# A minibinder against an ASPIC/UnbV domain-containing protein

The target is an ASPIC/UnbV domain-containing protein from Pseudomonadota.

Target sequence: MSGSGGSYLGPDSPSDSCATLRFDTQLASPKAQVIAGLQVGDILDIAFGQGGNQVVVALWNGAEAGGIVDPHLNQLRNCMNQNEQFQARVLNISGGQVRVRVYHV

Starting binder sequence: SLYREYRRTFQRIADFLKRHRPHLREAIDFLEIFIAFLDYLKANGDLDPENLRNEFAFIMSHLGEILAAQ

Predicted structure:
């Protein structure tokens, strides 16, 4: 267990915190027209909203389904700014509300 | 307008927590994230009154859960 790789190789790897970032949340302001086509198990793309890198949204077939409003958003945004990719799997749809699991791809 | 009222209310709550209860980072972050999202909806013309009322209820419920975990 004495194998220290060159330290310069380890710090250049993708952040393990981004690769392990995963959380469940409810979509904020879900758009009824978009979520009408969703079902449990569907995969949404996580992307920045229009106008910069402050707001993050979930896209269904390129259309905004709702926003990611969650305490983990600052971590998620930081990872996305490093070109890390995320998706959201639909866990539950009830009463016009959509719960998803956000995870690193 | 509901947007102005909700934004002012949440900003005041966030400011109060930052001053008096700064250890409640999850709640503070959540409020600031929501305020940014409200501004996004306003800028895109997506302010629907029913959605705003639903978002207010969602935020208050989630804040209650965060605070209860303290």
């Amino acid at each position: 267990m004495s194998g220290s790789g060159g330290s310069y190789l380890g710090p250049d790897s993708p952040s393990d915190s981004c690769a392990t970032l995963r959380f469940d949340t409810q979509l904020a302001s879900p758009k009824a027209q978009v979520i009408a086509g969703l079902q449990v198990g569907d995969i949404l793309d996580i992307a920045f909203g229009q106008g910069g890198n402050q707001v993050v949204v979930a896209l269904w077939n390129g259309a905004e389904a709702g926003g990611i409003v969650d305490p983990h958003l600052n971590q998620l945004r930081n990872c996305m700014n490093q070109n890390e990719q995320f998706q959201a799997r639909v866990l539950n749809i009830s009463g016009g509300q959509v719960r998803v699991r956000v995870y690193h791809v | 307008s509901l947007y102005r009222e909700y934004r002012r209310t949440f900003q005041r709550i966030a400011d109060f927590l930052k001053r008096h209860r700064p250890h409640l980072r999850e709640a503070i972050d959540f409020l600031e994230i929501f305020i940014a999202f409200l501004d996004y909806l306003k800028a895109n013309g997506d302010l629907d009154p029913e959605n705003l009322r639903n978002e207010f209820a969602f935020i208050m419920s989630h804040l209650g859960e965060i605070l209860a975990a303290q």

All structures and changes in binding described here come from computation, not experiment.

## Helix 3 and the target's S29 loop

The first mutant carries E55D, in helix 3 of the binder. E55 rests against target A28 and S29 and hydrogen-bonds to the backbone and side chain of S29. The mutation is predicted to boost binding greatly, and this mutant becomes the parent sequence, on which further mutations are made and against which they are judged.

D55 keeps the same contacts with a side chain one methylene shorter. Elsewhere, binder D29 gains a hydrogen bond to target N74, binder I59 meets target V69, and binder A36 leaves target Q54. The shorter link probably lets the binder settle more comfortably against the target.

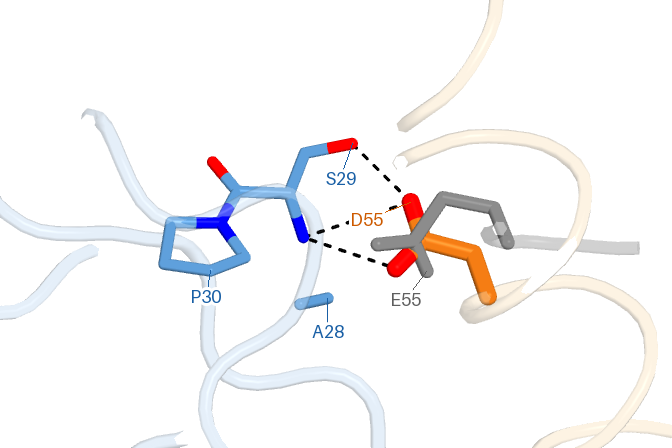
E55D beside target A28, S29 and P30, with the old side chain in gray, the new one in orange and target residues in blue. Each close-up shows one of several predicted models, with close polar atoms joined by dashes; some don't hold up in repeat predictions, and the text doesn't count them.

D55V replaces this aspartate, which touches target A28 and bonds to target S29, with a branched hydrocarbon. Predicted affinity decreases sharply, so the parent sequence keeps D55. Valine still touches S29 but cannot hydrogen-bond through its side chain, and the bonds from binder D29 to target N74 and from binder N51 to the target's P30 backbone also disappear. Covering the loop's polar groups without giving them a partner is the likely cost.

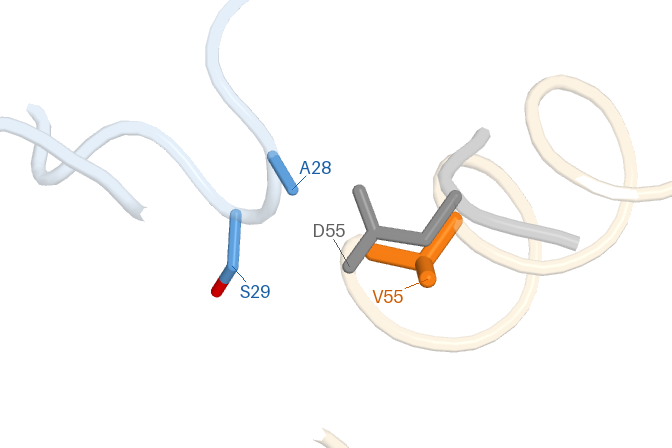
D55V with target A28 and S29.

## The central patch and the outlying surface

R12T changes an arginine in binder helix 1 that has no lasting contact with the target. Predicted affinity is about the same, and the mutation is not kept. Threonine makes no regular contact either, which fits a position outside the interface. Binder A36 returns to target Q54 without evident benefit.

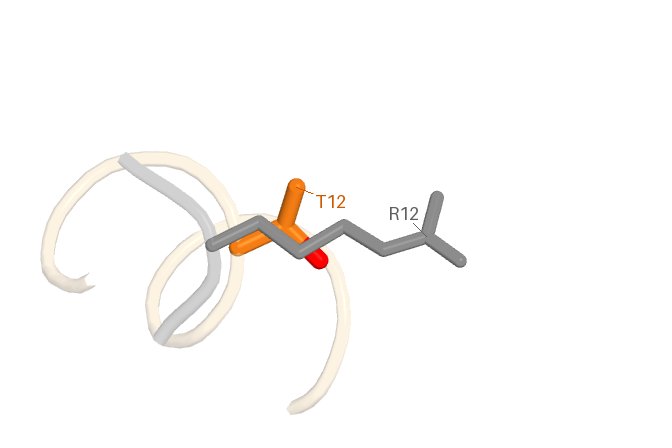
R12T, with no target residue near enough to draw.

F37H alters a helix 2 phenylalanine that lies against target A28, S29, V55, G67 and V69. It is predicted to leave binding essentially unchanged, and F37 stays. Histidine reaches only A28 and V69, and binder F34 loses its contact with target V69. Histidine is smaller and more polar, but it is still flat and aromatic, which may be enough here.

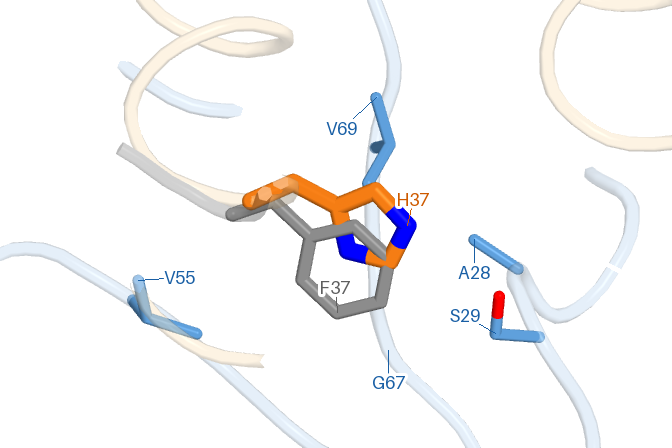
F37H among target A28, S29, V55, G67 and V69.

Near the binder's C terminus, A69S adds a hydroxyl to a residue that does not engage the target. Predicted affinity holds steady, and the parent sequence is retained. The serine also stays out of the interface, presumably leaving its hydroxyl to water, while binder A36 again picks up target Q54.

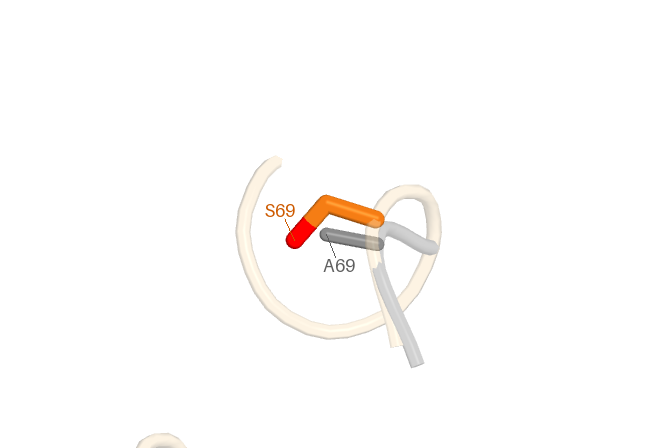
A69S, with no target residue close enough to appear.

D29H+H62Q changes binder D29, which hydrogen-bonds to target N74, together with binder H62, which leans on target P71. The pair makes little difference to predicted affinity and is set aside. H29 only grazes target N74, Q62 only brushes target D70 and P71, and binder A36 gains target Q54. The original contacts therefore seem dispensable, although a double mutant can hide opposing effects.

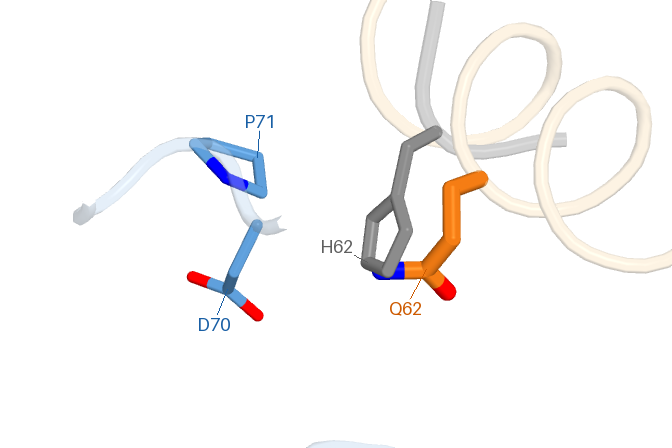
H62Q beside target D70 and P71.

F37M puts a flexible chain in place of the binder ring that covers target A28, S29, V55, G67 and V69. This is predicted to impair binding, and F37 remains. Methionine keeps V55, G67 and V69 but gives up A28 and S29. Hydrophobic character alone apparently cannot substitute for a broad, rigid face.

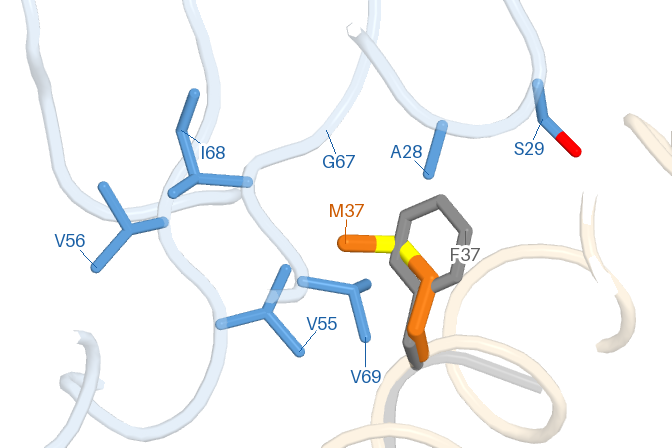
F37M with target A28, S29, V55, V56, G67, I68 and V69.

F37I replaces the same ring, on the same target patch, with a side chain that branches near the backbone. Predicted affinity is much lower, and the mutant is dropped. Isoleucine touches only target V55 and V69. Binder Y40 also loses target V57, while binder E26 gains target P71.

Compare the variants at this position. Phenylalanine and histidine both reach target A28, whereas methionine and isoleucine do not. A plausible inference is that the site favors a flat ring spanning from target A28 to V69.

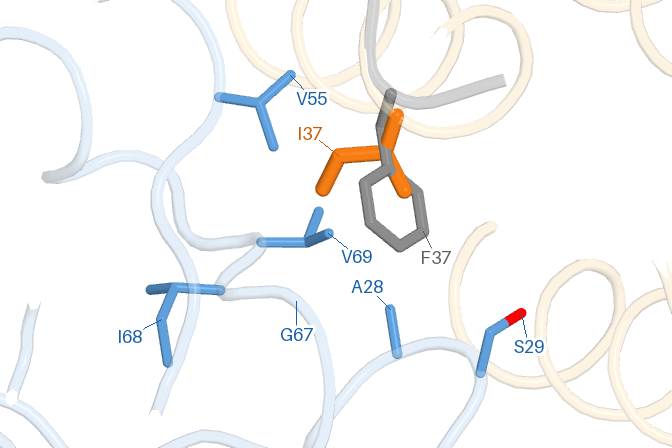
F37I with target A28, S29, V55, G67, I68 and V69.

## The flanks of the interface and beyond

L41N exchanges a helix 2 leucine, which sits against target S29, for a polar residue of similar size. The mutation is predicted to diminish binding and is not carried forward. Yet N41 forms a hydrogen bond to S29, and binder A36 and D46 gain packing against target Q54 and K31, respectively. Added contacts need not be a net gain. The amide may pay more to shed water than its bond returns, and asparagine generally supports a helix less well than leucine.

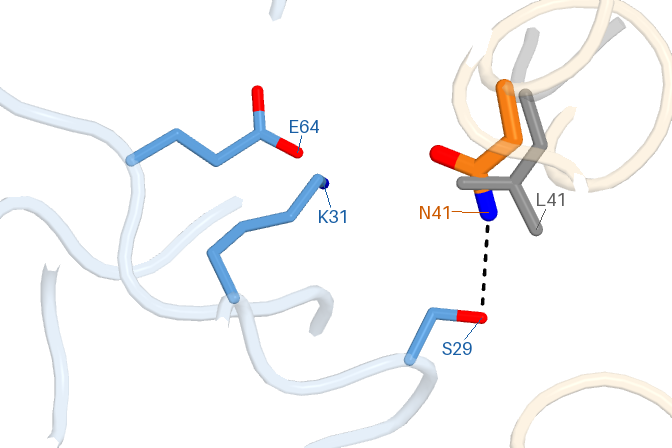
L41N near target S29, K31 and E64.

I33D+L41I changes binder I33, which contacts target V69 and L73, along with the leucine beside target S29. Predicted affinity increases, making this mutant the parent sequence. D33 gives up target V69, keeps L73 and forms a salt bridge with target R77, while I41 scarcely reaches S29. Binder A36 and D46 gain packing against target Q54 and K31, and binder F37 loses target V55.

Pairing a carboxylate with the arginine on the target's helix is an attractive explanation. Neither mutation is examined alone, however, so the gain belongs to the pair.

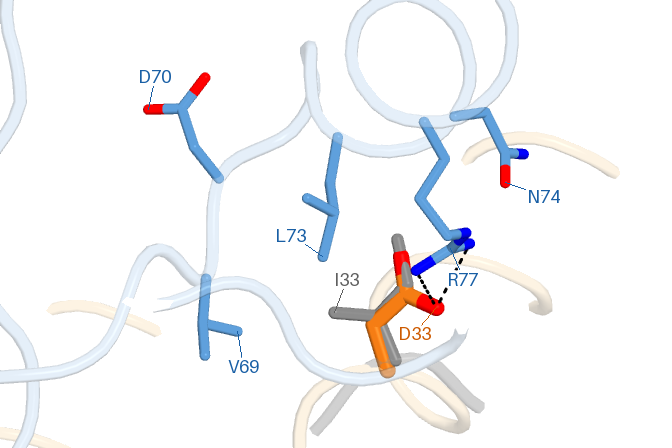
I33D with target V69, D70, L73, N74 and R77.

G64T adds a side chain at a position in binder helix 3 with no persistent target contact. Predicted affinity stays about level, and the parent sequence keeps its glycine. Threonine finds no regular partner either, so the added bulk probably lies clear of the interface.

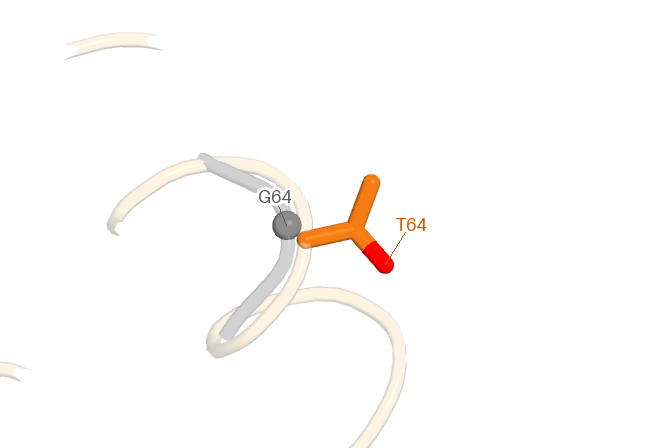
G64T, with no target residue within drawing distance.

D29S shortens the binder aspartate that hydrogen-bonds to target N74. Binding is predicted to be much the same, and D29 is retained. The new serine loses the bond and makes only glancing contact with N74. Together with D29H+H62Q, this suggests that the bond contributes little, perhaps because water readily replaces it.

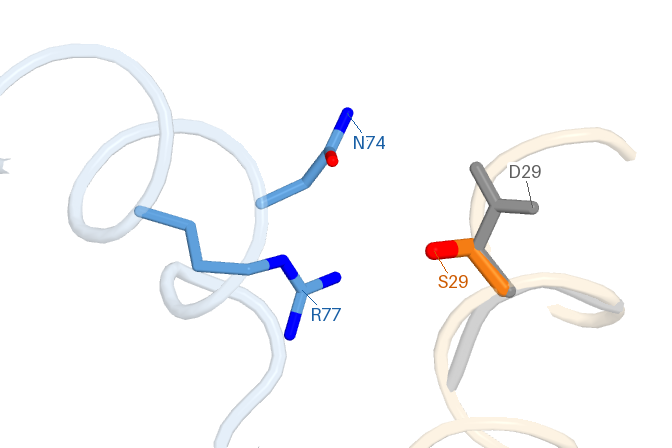
Binder D29S near target N74 and R77.

## The aromatic residues and the target's loops

Y40T+D55H changes both helix 2 and helix 3. Binder Y40 lies against target G49, Q50, V55, V57 and E64, hydrogen-bonding to the Q50 backbone and to E64. Binder D55 touches target A28 and bonds to target S29. The combination is predicted to impair binding severely and is discarded.

T40 retains only target V55, and H55 only target A28. The hydrogen bonds at both positions vanish, as does the one from binder D29 to target N74. Threonine is presumably too short to stand in for tyrosine, and histidine may fit the loop poorly, but their shares of the loss cannot be separated.

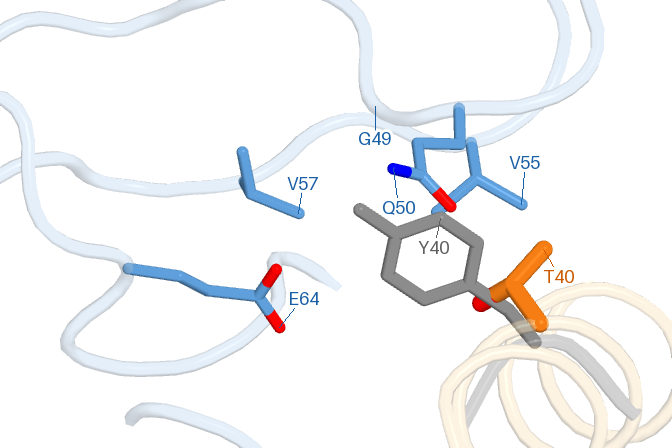
Y40T with target G49, Q50, V55, V57 and E64.

F34A removes a helix 2 ring that rests on target V69. Predicted affinity is higher, and F34A joins the parent sequence. Alanine hardly reaches V69, but binder I41 now settles against target S29 and binder F58 against target A28, while binder D46 loses its packing on target K31. The large ring may have kept its neighbors from seating well. Judging a side chain only by its own contacts would miss such an effect.

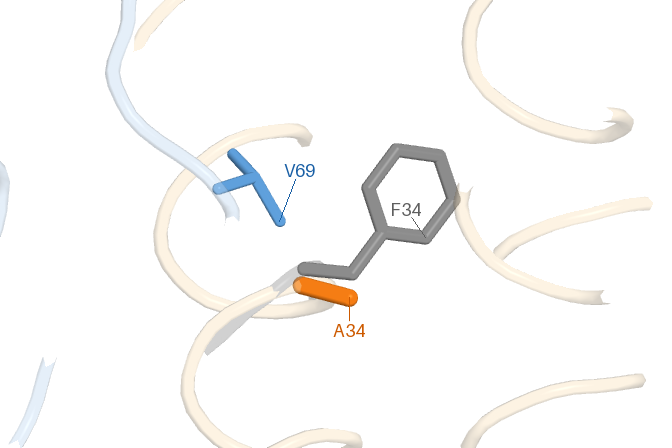
F34A beside target V69.

D55N removes the charge from the binder aspartate that lies against target A28 and bonds to target S29. There is no appreciable change in predicted affinity, and D55 stays. Asparagine packs less against S29 but preserves the A28 contact and the hydrogen bonds to the S29 backbone and side chain. Binder F37 also regains target V55. Length and hydrogen bonding thus appear to matter more here than charge.

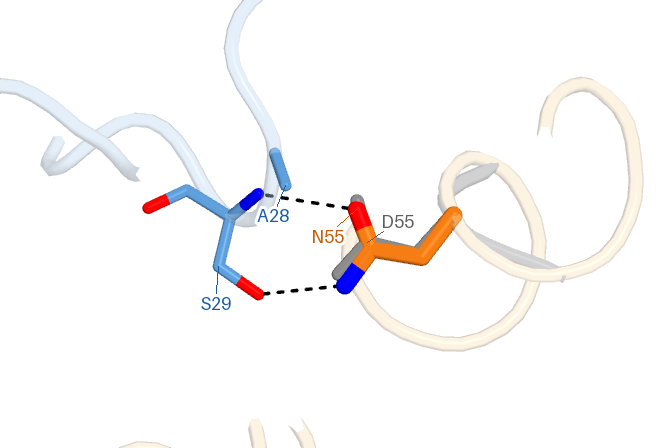
D55N with target A28 and S29.

I41V trims a carbon from the binder isoleucine touching target S29. Predicted affinity is comparable, so the parent sequence keeps I41. Valine only skims S29, suggesting that close packing here is optional. Given the result with asparagine, aliphatic character may count for more than exact size.

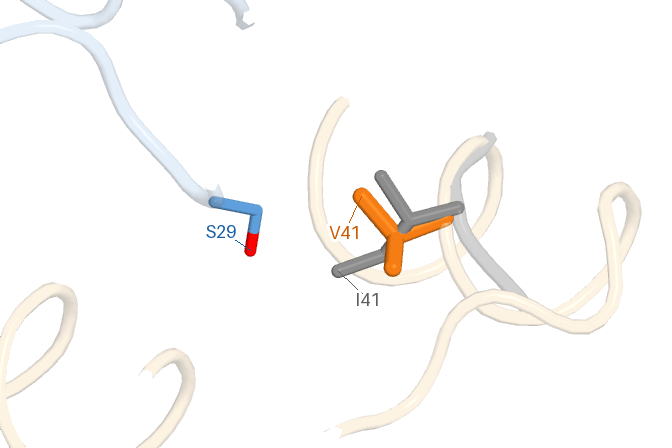
I41V beside target S29.

D55I places a branched, nonpolar side chain where the binder aspartate contacts target A28 and hydrogen-bonds to target S29. It is predicted to diminish binding greatly and is not adopted. Isoleucine touches S29 without bonding to it. Binder N51 switches its hydrogen bond from the target's P30 backbone to S29, binder Y40 loses its bond to the target's Q50 backbone, and binder I41 leaves S29. As with valine, removing the loop's polar partner seems to disturb contacts well beyond the mutated site.

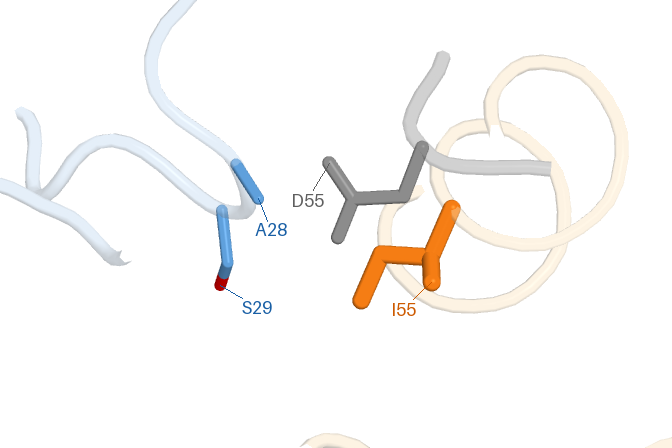
D55I with target A28 and S29.

H62K replaces the helix 3 histidine that rests on target P71 with a flexible, positively charged residue. Predicted binding is essentially unaffected, and H62 remains. Lysine also lies against P71, although binder F58 loses target A28. The hydrocarbon portion of lysine can probably cover the proline about as well as the ring does.

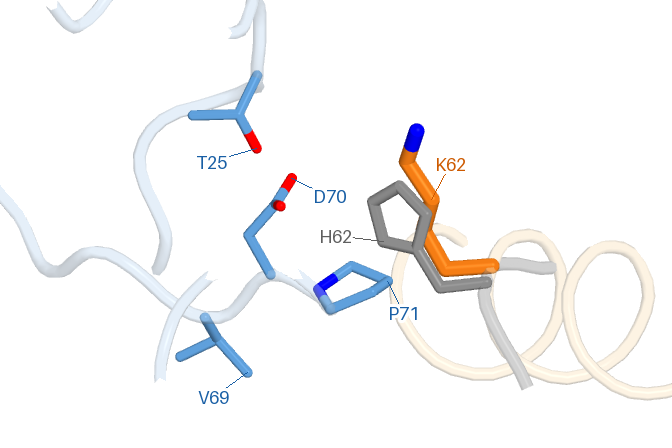
H62K near target T25, V69, D70 and P71.

## The interface as a whole

The best design overall carries E55D+I33D+L41I+F34A. Its predicted affinity is much higher than that of the starting binder, and its interface is modelled with confidence.

Final binder sequence: SLYREYRRTFQRIADFLKRHRPHLREAIDFLEDAIAFLDYIKANGDLDPENLRNDFAFIMSHLGEILAAQ

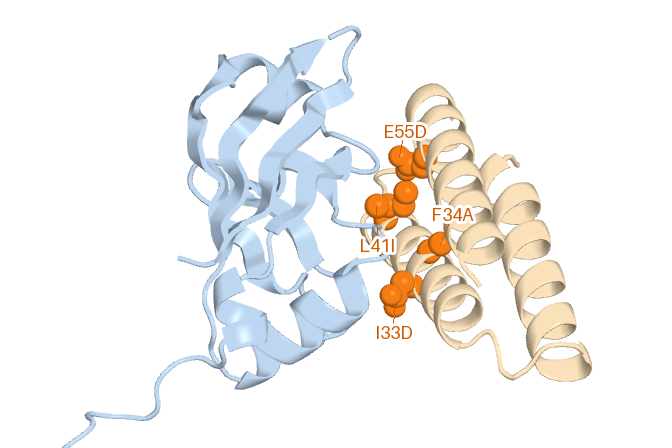
The final complex, with the target in pale blue, the binder in pale orange and side chains that differ from the start as orange spheres.

The predictions most clearly favor a short hydrogen-bonding side chain at binder position 55, facing target S29. Aspartate and asparagine both serve, while the longer glutamate and the nonpolar valine and isoleucine are best avoided. At binder position 37 they favor a flat ring, phenylalanine or histidine, reaching target A28 and V69, over methionine and especially isoleucine. Binder Y40 appears worth keeping for its packing and its bonds to target Q50 and E64, although it is replaced only in a double mutant.

Around these anchors, the predictions favor alanine over phenylalanine at binder position 34 and an aliphatic residue over asparagine at 41. They also support an aspartate at 33, facing target R77, at least in combination with I41. Binder positions 29 and 62 tolerate the substitutions tried, as do 12, 64 and 69 outside the interface. Overall, the modelled target prefers aromatic faces from helix 2, room for them to settle, and a compact polar partner from helix 3 for its S29 loop.